# An antibody Fv against EngB, change by change

The target was the probable GTP-binding protein EngB, from bacteria.

Target sequence: MANTNKNLNSFFNVNKFLGSFYSYEDIPYKEIKKECCFVGRSNVGKSSLLNAVTKTKKLAKTSKTPGRTQSINVFAINNKINIIDLPGYGFAKVSKVMRGNLIILIEEYIQNRKSLDHVFLLIDSKVGIKNTDIDMMDFINNCSKNFSLVLTKIDKISSNQREFQKKSILSLMKNYKKTFQNIYLTETKKNNGIYEIQKTIYGLLK

Starting Fv (chains H: and L:, each numbered sequentially): VH: EVQLQESGAELMKPGASVKISCKATGYEVEYYPLEWIKQRPGHSLEWIGEIIAALGKSYYNEKVKGKVTFTADASSNTAYMQLSSLTSEDSAVYYCARWKSGRAYWGQGTTLTVSS VL: DIELTQSPATLSVTPGDSVSLSCRASQSVSSLLHWYQQKSHESPRLLIKYANQLQSGIPSRFSGSGSGTDFTLSINSVETEDFGVYFCQQRWRELRTFGGGTKLDIK

The two are predicted to dock like this:
């Protein structure tokens, strides 16, 4: 465990923004052969989580308006794993056409990206799971992709609410037993839950 | 601008093997999927598969498994499709293609005729 | 495998007519359905991407609609250069598939 923690810290200290892409087919397959992606409703705290997980502040600067990004952002960690920042879904302030295009972009990537090994679906713990999140989980499951849930902003709810939410979500996850892997309770200010996500990402190298 | 240039027409005997080339300009073939499509006279288009050379992986339509092998050469920026044990059912036009958001790029097609 | 069924197989029209070509998928392909035109002795040309998005350089008389399993390509006021074969393609599953084609002939 101590050697694993030291390896995780040094592994995530090497990070690089590779670019923004408007289709999964534009993302090159260079030497990095492992990927995971992060997806969720707009304003779920994805930028803050990604900054904490990747140990960089540049990710926050690439997400200028919540839910307005129409591109896939790609970050390399230790030149061995791509972290894919997908656009947020369900943002009510964009047109119906824009919302449809964002969903197409997300679904196209998840369905067809050959190097995608894991999906992290972010849920704002105060808001909880919405119908659009259920649609996304159904889609991920139909693609036979492994996924985990990341409850964000757990500092905004009580310990009793955290336990209740966790139990409710695990009951719902019985519908996704083939693809559902784990649930993470996170807050970025104190780095709670971040190490466990990093461990999962690092484990994709096996 | 992306361009795909295929090798010329081939006239082959049954049982032989043939290798069709697809030279790309305007992008690096190693880093992106390149697809192959078959069209027999009077028939629809049939997706044969794709190569992702940087992953060392090829994905084939099950109907052509064992018949077709994809390779690529990064130094010449050229992809290849080899067909083996040719029969008259292999007589077709063969296209290489690339899908890039907003555009589809196709080679000019290579006509293969298998005749005794 | 996702089968795409195009109808009709052949459509004979006079220039100036408006037509609709059908493509039906055996299971949902979301909006990842694309339309190609192929003229004799030519490579296919992309007309419509993602069910309803007109490809750059394609005349506005072409349009697409549908999602899931039922898709339509429409040509408003057919011109002589439009005669040829039209194929739909799904890119939803790893195994890409094409429809059987609709031949648009002059009457």
């Amino acid at each position: 465990m101590a050697n694993t923690n030291k390896n995780l810290n040094s592994f995530f200290n090497v990070n690089k923004f590779l670019g923004s892409f408007y289709s999964y087919e534009d993302i090159p397959y260079k030497e990095i052969k492992k990927e995971c992606c992060f997806v969720g409703r707009s304003n779920v705290g994805k930028s803050s989580l990604l900054n904490a997980v990747t140990k960089t502040k540049k990710l926050a600067k690439t997400s200028k308006t919540p839910g307005r990004t129409q591109s896939i952002n790609v970050f390399a960690i230790n030149n061995k794993i791509n972290i894919i920042d997908l656009p947020g879904y369900g943002f009510a302030k964009v047109s119906k056409v824009m919302r449809g295009n964002l969903i197409i972009l997300i679904e196209e990537y998840i369905q067809n990206r050959k190097s995608l090994d894991h999906v992290f679906l972010l849920i704002d713990s105060k808001v909880g799971i919405k119908n659009t999140d259920i649609d996304m989980m159904d889609f991920i499951n139909n693609c036979s992709k492994n996924f985990s849930l990341v409850l964000t902003k757990i500092d905004k709810i009580s310990s009793n609410q955290r336990e209740f939410q966790k139990k409710s979500i695990l009951s719902l996850m019985k519908n996704y037993k083939k693809t559902f892997q784990n649930i993470y309770l996170t807050e970025t200010k104190k780095n709670n839950g971040i190490y466990e996500i990093q461990k999962t990402i690092y484990g994709l190298l096996k | 601008e992306v361009q795909l240039q295929e090798s010329g027409a081939e006239l082959m005997k049954p049982g032989a093997s043939v290798k069709i080339s697809c030279k790309a300009t305007g992008y690096e073939v190693e880093y992106y999927p390149l697809e192959w499509i078959k069209q027999r006279p009077g028939h629809s288009l049939e997706w044969i598969g794709e190569i992702i050379a940087a992953l060392g992986k090829s994905y084939y339509n099950e109907k052509v498994k064992g018949k077709v092998t994809f390779t690529a050469d990064a130094s010449s920026n050229t992809a290849y499709m080899q067909l083996s044990s040719l029969t008259s059912e292999d007589s077709a036009v063969y296209y290489c293609a690339r899908w890039k958001s907003g555009r589809a790029y196709w080679g000019q097609g290579t006509t293969l005729t298998v005749s005794s | 495998d996702i089968e795409l069924t195009q109808s009709p197989a052949t459509l004979s029209v006079t220039p100036g007519d408006s037509v609709s070509l059908s493509c039906r998928a055996s299971q949902s392909v979301s909006s990842l359905l694309h339309w190609y035109q192929q003229k004799s002795h030519e490579s296919p040309r992309l007309l419509i991407k993602y069910a309803n998005q007109l490809q750059s350089g394609i005349p506005s008389r072409f349009s697409g609609s549908g999602s899931g399993t039922d898709f339509t390509l429409s040509i408003n006021s057919v011109e002589t250069e439009d005669f040829g074969v039209y194929f739909c393609q799904q890119r939803w599953r790893e195994l890409r598939t094409f429809g059987g084609g609709t031949k648009l002939d002059i009457k």

None of these binders was made or tested, so every structure and binding effect is a prediction.

## Around the target's Tyr29 and Glu108

The first step was H:Leu55Phe + L:Leu32Phe. H:Leu55 rested against the target's Tyr29 and Lys33, and L:Leu32 against Glu108 (unprefixed residues are the target's). Given these changes, the variant was expected to bind about as well as the starting design, which was retained. H:Phe55 additionally reached Lys114 and Ser115, and L:Phe32 reached Ile104 and Glu107. Hydrogen bonds to Glu107 and Asn112 disappeared elsewhere, perhaps cancelling any gain.

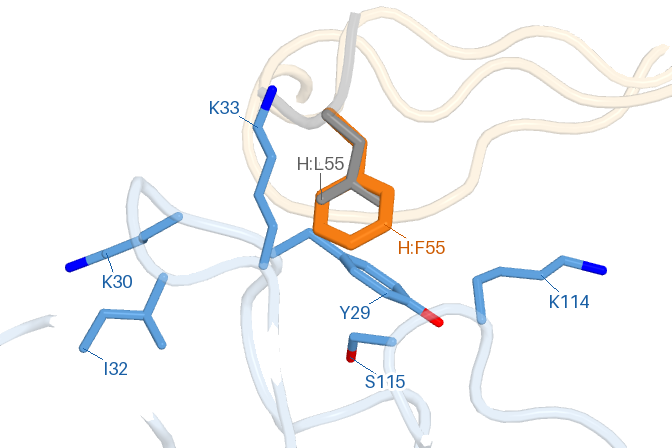
H:Leu55Phe near Tyr29, Lys33 and Lys114, with the old side chain gray, the new one orange and target residues blue. Here and below, any dashes link polar atoms that lie close in one sampled model; the discussion ignores those that don't recur across predictions.

L:Leu32Ser replaced the same leucine beside Glu108. This form was predicted to bind better, and it became the best design so far. The serine hydrogen-bonded to Glu108, while L:Trp92 gained contact with Glu107 and Glu108 and a backbone hydrogen bond to Asn112. A small hydroxyl probably suited the carboxylate better than a hydrocarbon did, outweighing lost bonds to Glu107 and Asn101.

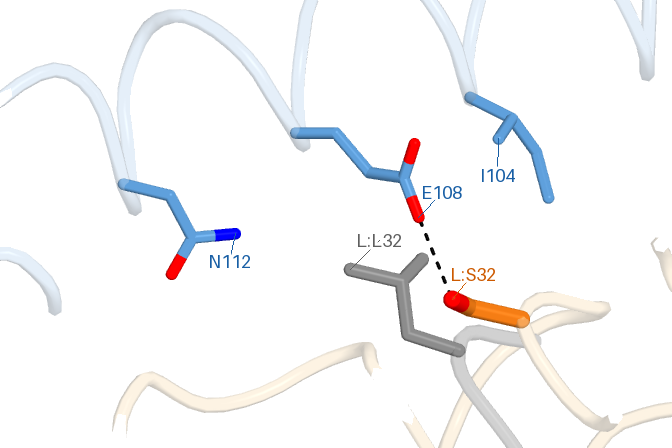
L:Leu32Ser with Ile104, Glu108 and Asn112.

## CDR-L3, CDR-H2 and CDR-L2

L:Arg93Pro removed an arginine that hydrogen-bonded to Gln111. For predicted binding, it was very harmful. Proline touched Gln111 without bonding to it, and neighboring L:Trp92 lost its backbone bond to Asn112. The rigid ring may have distorted the loop.

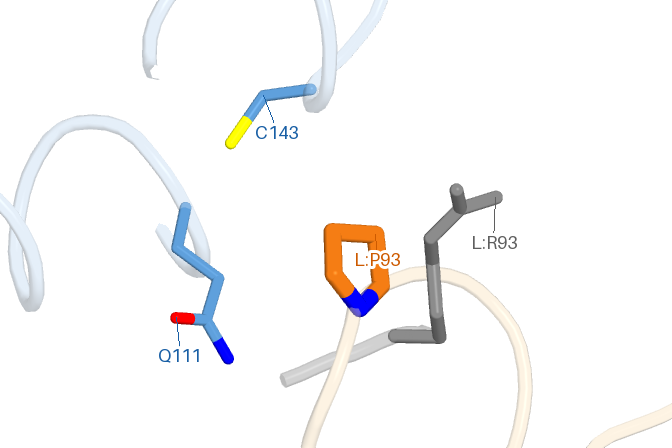
L:Arg93Pro with Gln111 and Cys143, the old binder overlaid on the new pose.

Next came H:Leu55Trp + H:Tyr59Glu, at the leucine against Tyr29 and Lys33 and a tyrosine against Lys114. Modelled binding was greatly diminished. The tryptophan lay among different residues, including Leu18, Phe21 and Val74, suggesting that its bulk did not fit the original site. The glutamate found no lasting partner, despite a charge complementary to Lys114. Either could have been responsible.

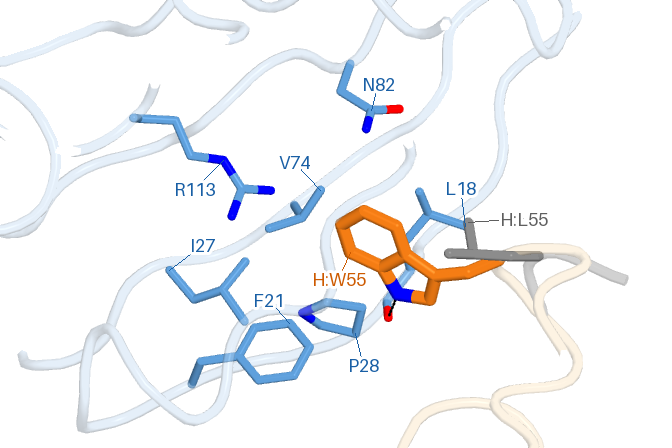
H:Leu55Trp with Leu18, Phe21, Ile27, Pro28 and Val74, the old binder overlaid on the new pose.

L:Tyr50 lay against Ile104 and Glu108 and hydrogen-bonded to the latter. When L:Tyr50Arg was introduced, predicted binding was essentially unchanged, and the tyrosine stayed. Arginine formed a salt bridge with Glu108 but gave up Ile104, and H:Trp99 lost its hydrogen bond to Glu25. It looked like an even trade.

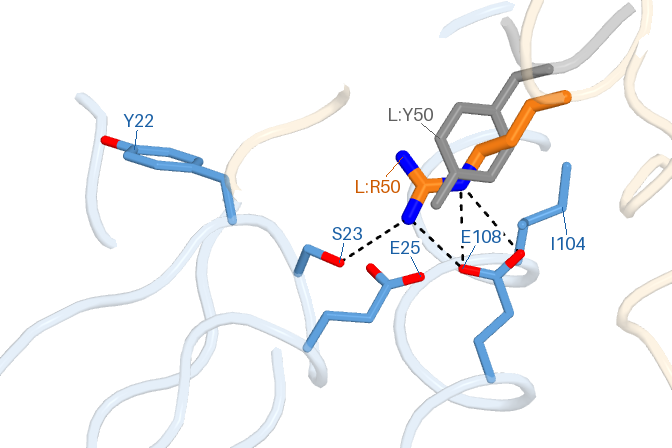
L:Tyr50Arg with Glu25, Ile104 and Glu108.

## CDR-H2 at Lys33 and Lys114

H:Ala54Pro + H:Tyr59Arg altered the tyrosine against Lys114 and an alanine that touched Tyr29 and made a backbone hydrogen bond to Lys33. The variant was expected to fall far short of the best design so far. It could not be placed reliably on the target, so its contacts offered no explanation.

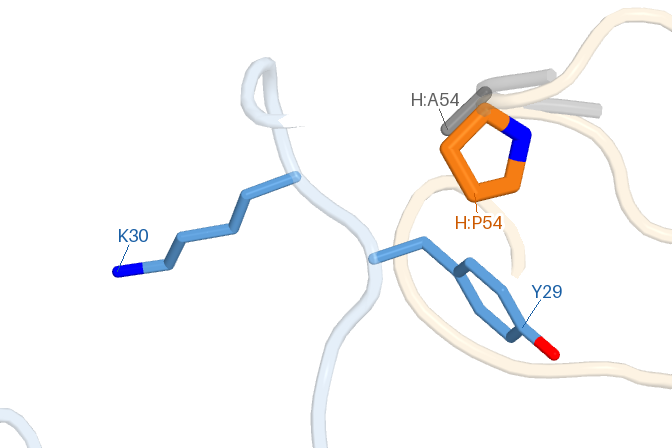
H:Ala54Pro with Tyr29 and Lys30.

H:Tyr59Arg was then tried alone, again removing the ring from Lys114. This form performed worse than the best design so far in the predictions. It put a positive charge near the lysine, where repulsion was likely. The drop was smaller than before, suggesting that H:Ala54Pro had added its own cost.

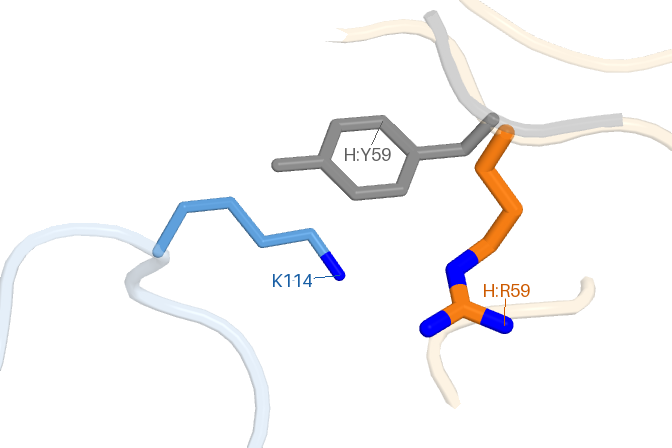
H:Tyr59Arg with Lys114.

H:Glu50Tyr + H:Leu55Met changed a glutamate that only grazed Lys114 and the leucine against Tyr29 and Lys33. For computed binding, the pair was harmful. Tyrosine likewise just brushed Lys114, methionine exchanged Lys33 for Lys114, and L:Trp92 lost its hold on Glu108 and Asn112. Removing a negative charge near the lysine may have mattered, but neither change was tried separately.

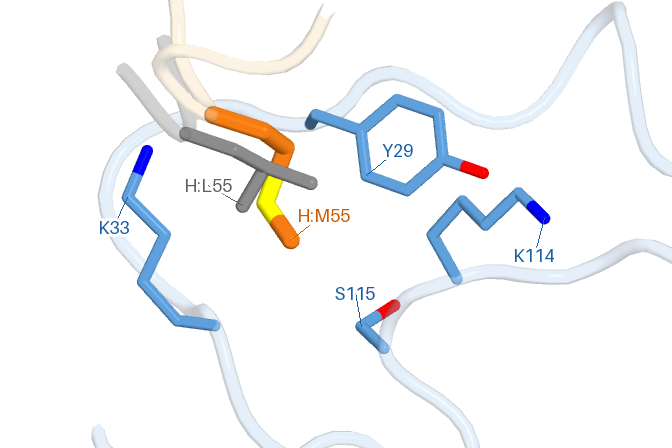
H:Leu55Met with Tyr29, Lys33, Lys114 and Ser115.

## The Asp26 to Lys30 stretch and the Glu108 helix

In H:Ser101Pro + L:Ser30Tyr, the heavy-chain serine had held Asp26 through both backbone and side-chain hydrogen bonds, while the light-chain serine had hardly reached Ile104. Predicted binding was sharply diminished. H:Pro101 touched Ser23 instead, L:Tyr30 only skimmed Glu107, and L:Tyr50 lost its bond to Glu108. Proline has neither an amide hydrogen nor a hydroxyl, making it the likelier culprit, though it was not isolated.

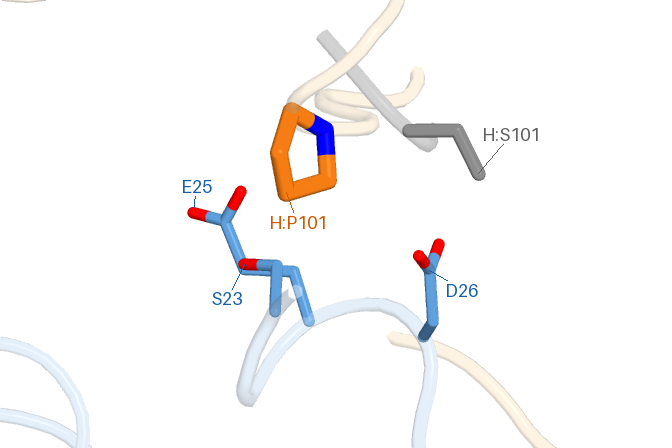
H:Ser101Pro with Ser23, Glu25 and Asp26.

H:Tyr31 leaned on Lys30 and shared a backbone-to-backbone hydrogen bond with Tyr29. When H:Tyr31Ile was introduced, modelled binding weakened. Isoleucine kept both interactions and added Pro28, so the contacts did not account for the decline.

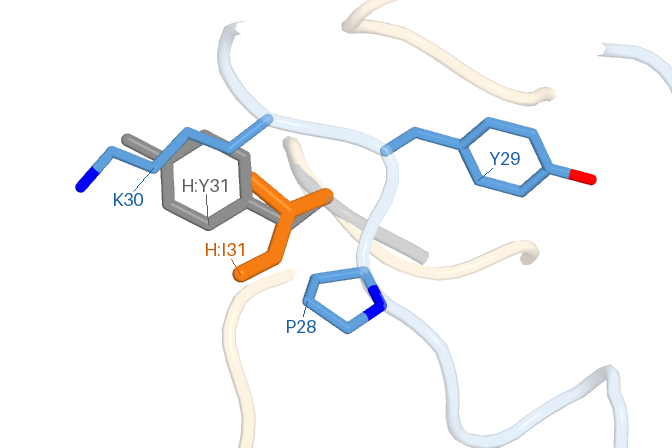
H:Tyr31Ile with Pro28, Tyr29 and Lys30.

H:Tyr32His changed the adjacent ring, which sat against Asp26 and Pro28. This variant was expected to bind far less well than the best design so far. No dependable bound structure emerged. The smaller, more polar ring may have covered that surface poorly, but this was conjecture.

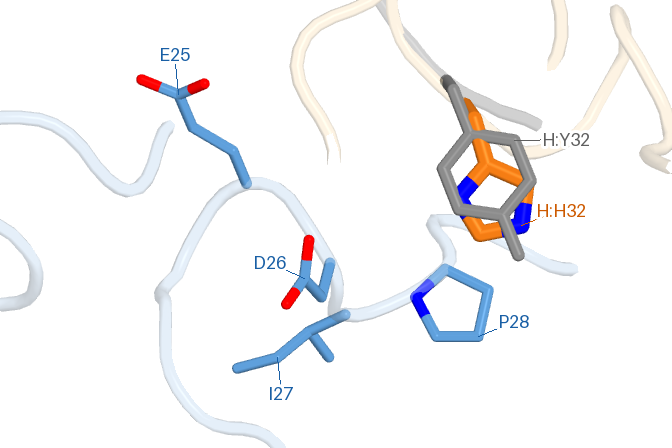
H:Tyr32His with Glu25, Asp26, Ile27 and Pro28.

H:Leu55Ile + L:Tyr50Phe revisited the leucine at Tyr29 and Lys33 and the tyrosine at Ile104 and Glu108. Against the target, this form was predicted to perform much worse. Isoleucine kept the leucine's partners, while phenylalanine touched Glu108 but lost the hydrogen bond and Ile104. Since arginine had been tolerated there, L:50 may need a polar group for Glu108, although the isoleucine could also have contributed.

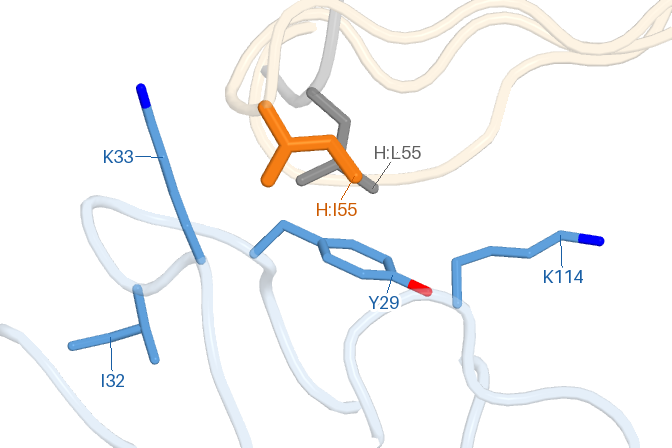
H:Leu55Ile with Tyr29, Ile32, Lys33 and Lys114.

H:Tyr31Leu returned to the tyrosine at Tyr29 and Lys30. It was detrimental to predicted binding. Like isoleucine, leucine preserved the old interactions and added Pro28. The contacts again gave no reason, but the two results suggested that an aromatic ring suited Lys30 better than an aliphatic chain.

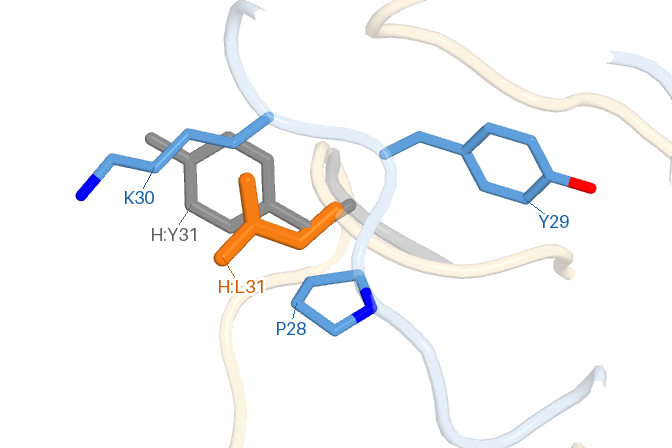
H:Tyr31Leu with Pro28, Tyr29 and Lys30.

H:Tyr32Trp + L:Ser32Leu enlarged the ring on Asp26 and Pro28 and restored leucine where serine had bonded to Glu108. Computed binding fell steeply. Tryptophan added Ile27, and leucine touched Ile104 and Glu108, but the serine's bond vanished and L:Tyr50 lost both its partners. Undoing the earlier gain probably explained part of the fall, leaving the tryptophan's share unclear.

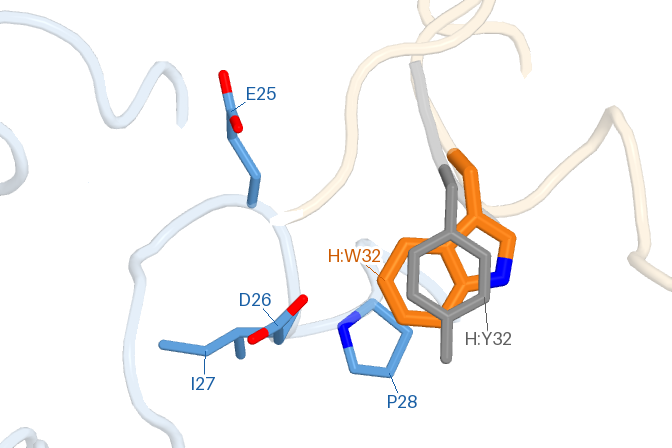
H:Tyr32Trp with Glu25, Asp26, Ile27 and Pro28.

## CDR-L3 at Tyr24 and Glu25

L:Leu95Pro + L:Arg96Lys changed a leucine with no persistent target contact and an arginine that hydrogen-bonded to Tyr24 and formed a salt bridge with Glu25. When the pair was introduced, predicted binding improved, and both changes were kept. Lysine preserved both interactions, proline stayed off the target, and L:Trp92 gained contact with Gln111. Proline is common at this position in kappa chains and may have steadied the loop, but neither change could be credited alone.

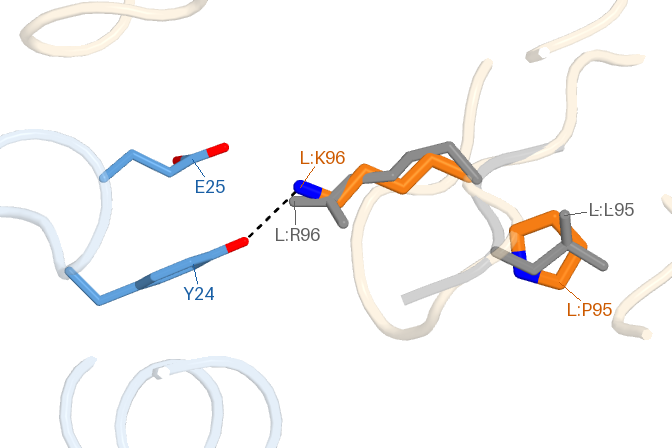
L:Leu95Pro + L:Arg96Lys with Tyr24 and Glu25.

## The whole interface

The best design overall carried L:Leu32Ser + L:Leu95Pro + L:Arg96Lys. It had a confidently modelled interface and was predicted to bind far better than the starting design.

Final sequence: VH: EVQLQESGAELMKPGASVKISCKATGYEVEYYPLEWIKQRPGHSLEWIGEIIAALGKSYYNEKVKGKVTFTADASSNTAYMQLSSLTSEDSAVYYCARWKSGRAYWGQGTTLTVSS VL: DIELTQSPATLSVTPGDSVSLSCRASQSVSSSLHWYQQKSHESPRLLIKYANQLQSGIPSRFSGSGSGTDFTLSINSVETEDFGVYFCQQRWREPKTFGGGTKLDIK

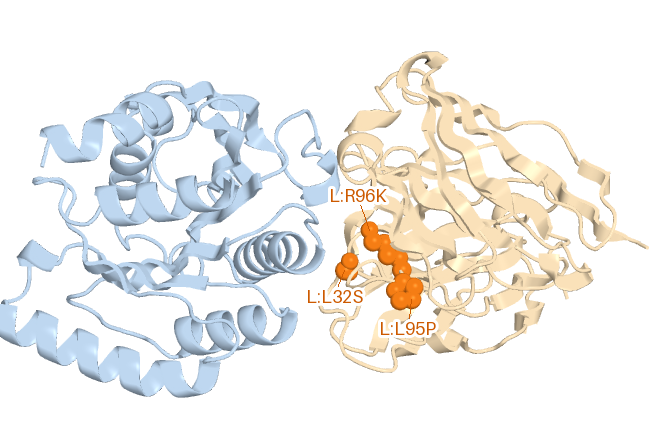
The final complex, with the target pale blue, the binder pale orange and side chains differing from the start as orange spheres.

The predictions favored polar partners for EngB's acidic residues. Glu108 was best served by a small hydroxyl at L:32 and a hydrogen-bond donor at L:50, either tyrosine or arginine. Glu25 paired with positive charges at L:91 and L:96 and with H:Trp99, while H:Ser101 held Asp26. L:Trp92 spanned Glu107, Glu108, Gln111 and Phe139.

Along Asp26 to Lys30, the predictions favored tyrosines at H:31 and H:32, with alanine at H:54 and leucine at H:55 beside Tyr29. Lys114 was met by H:Tyr59 and the negative charge of L:Glu94.

They argued against positive charge near Lys114, aliphatic residues at H:31, histidine at H:32 and proline at L:93. Prolines at H:54 and H:101, both positions with backbone bonds to the target, were also suspect, though tried only in pairs. Extra bulk or a wider contact patch did not by itself bring better predicted binding.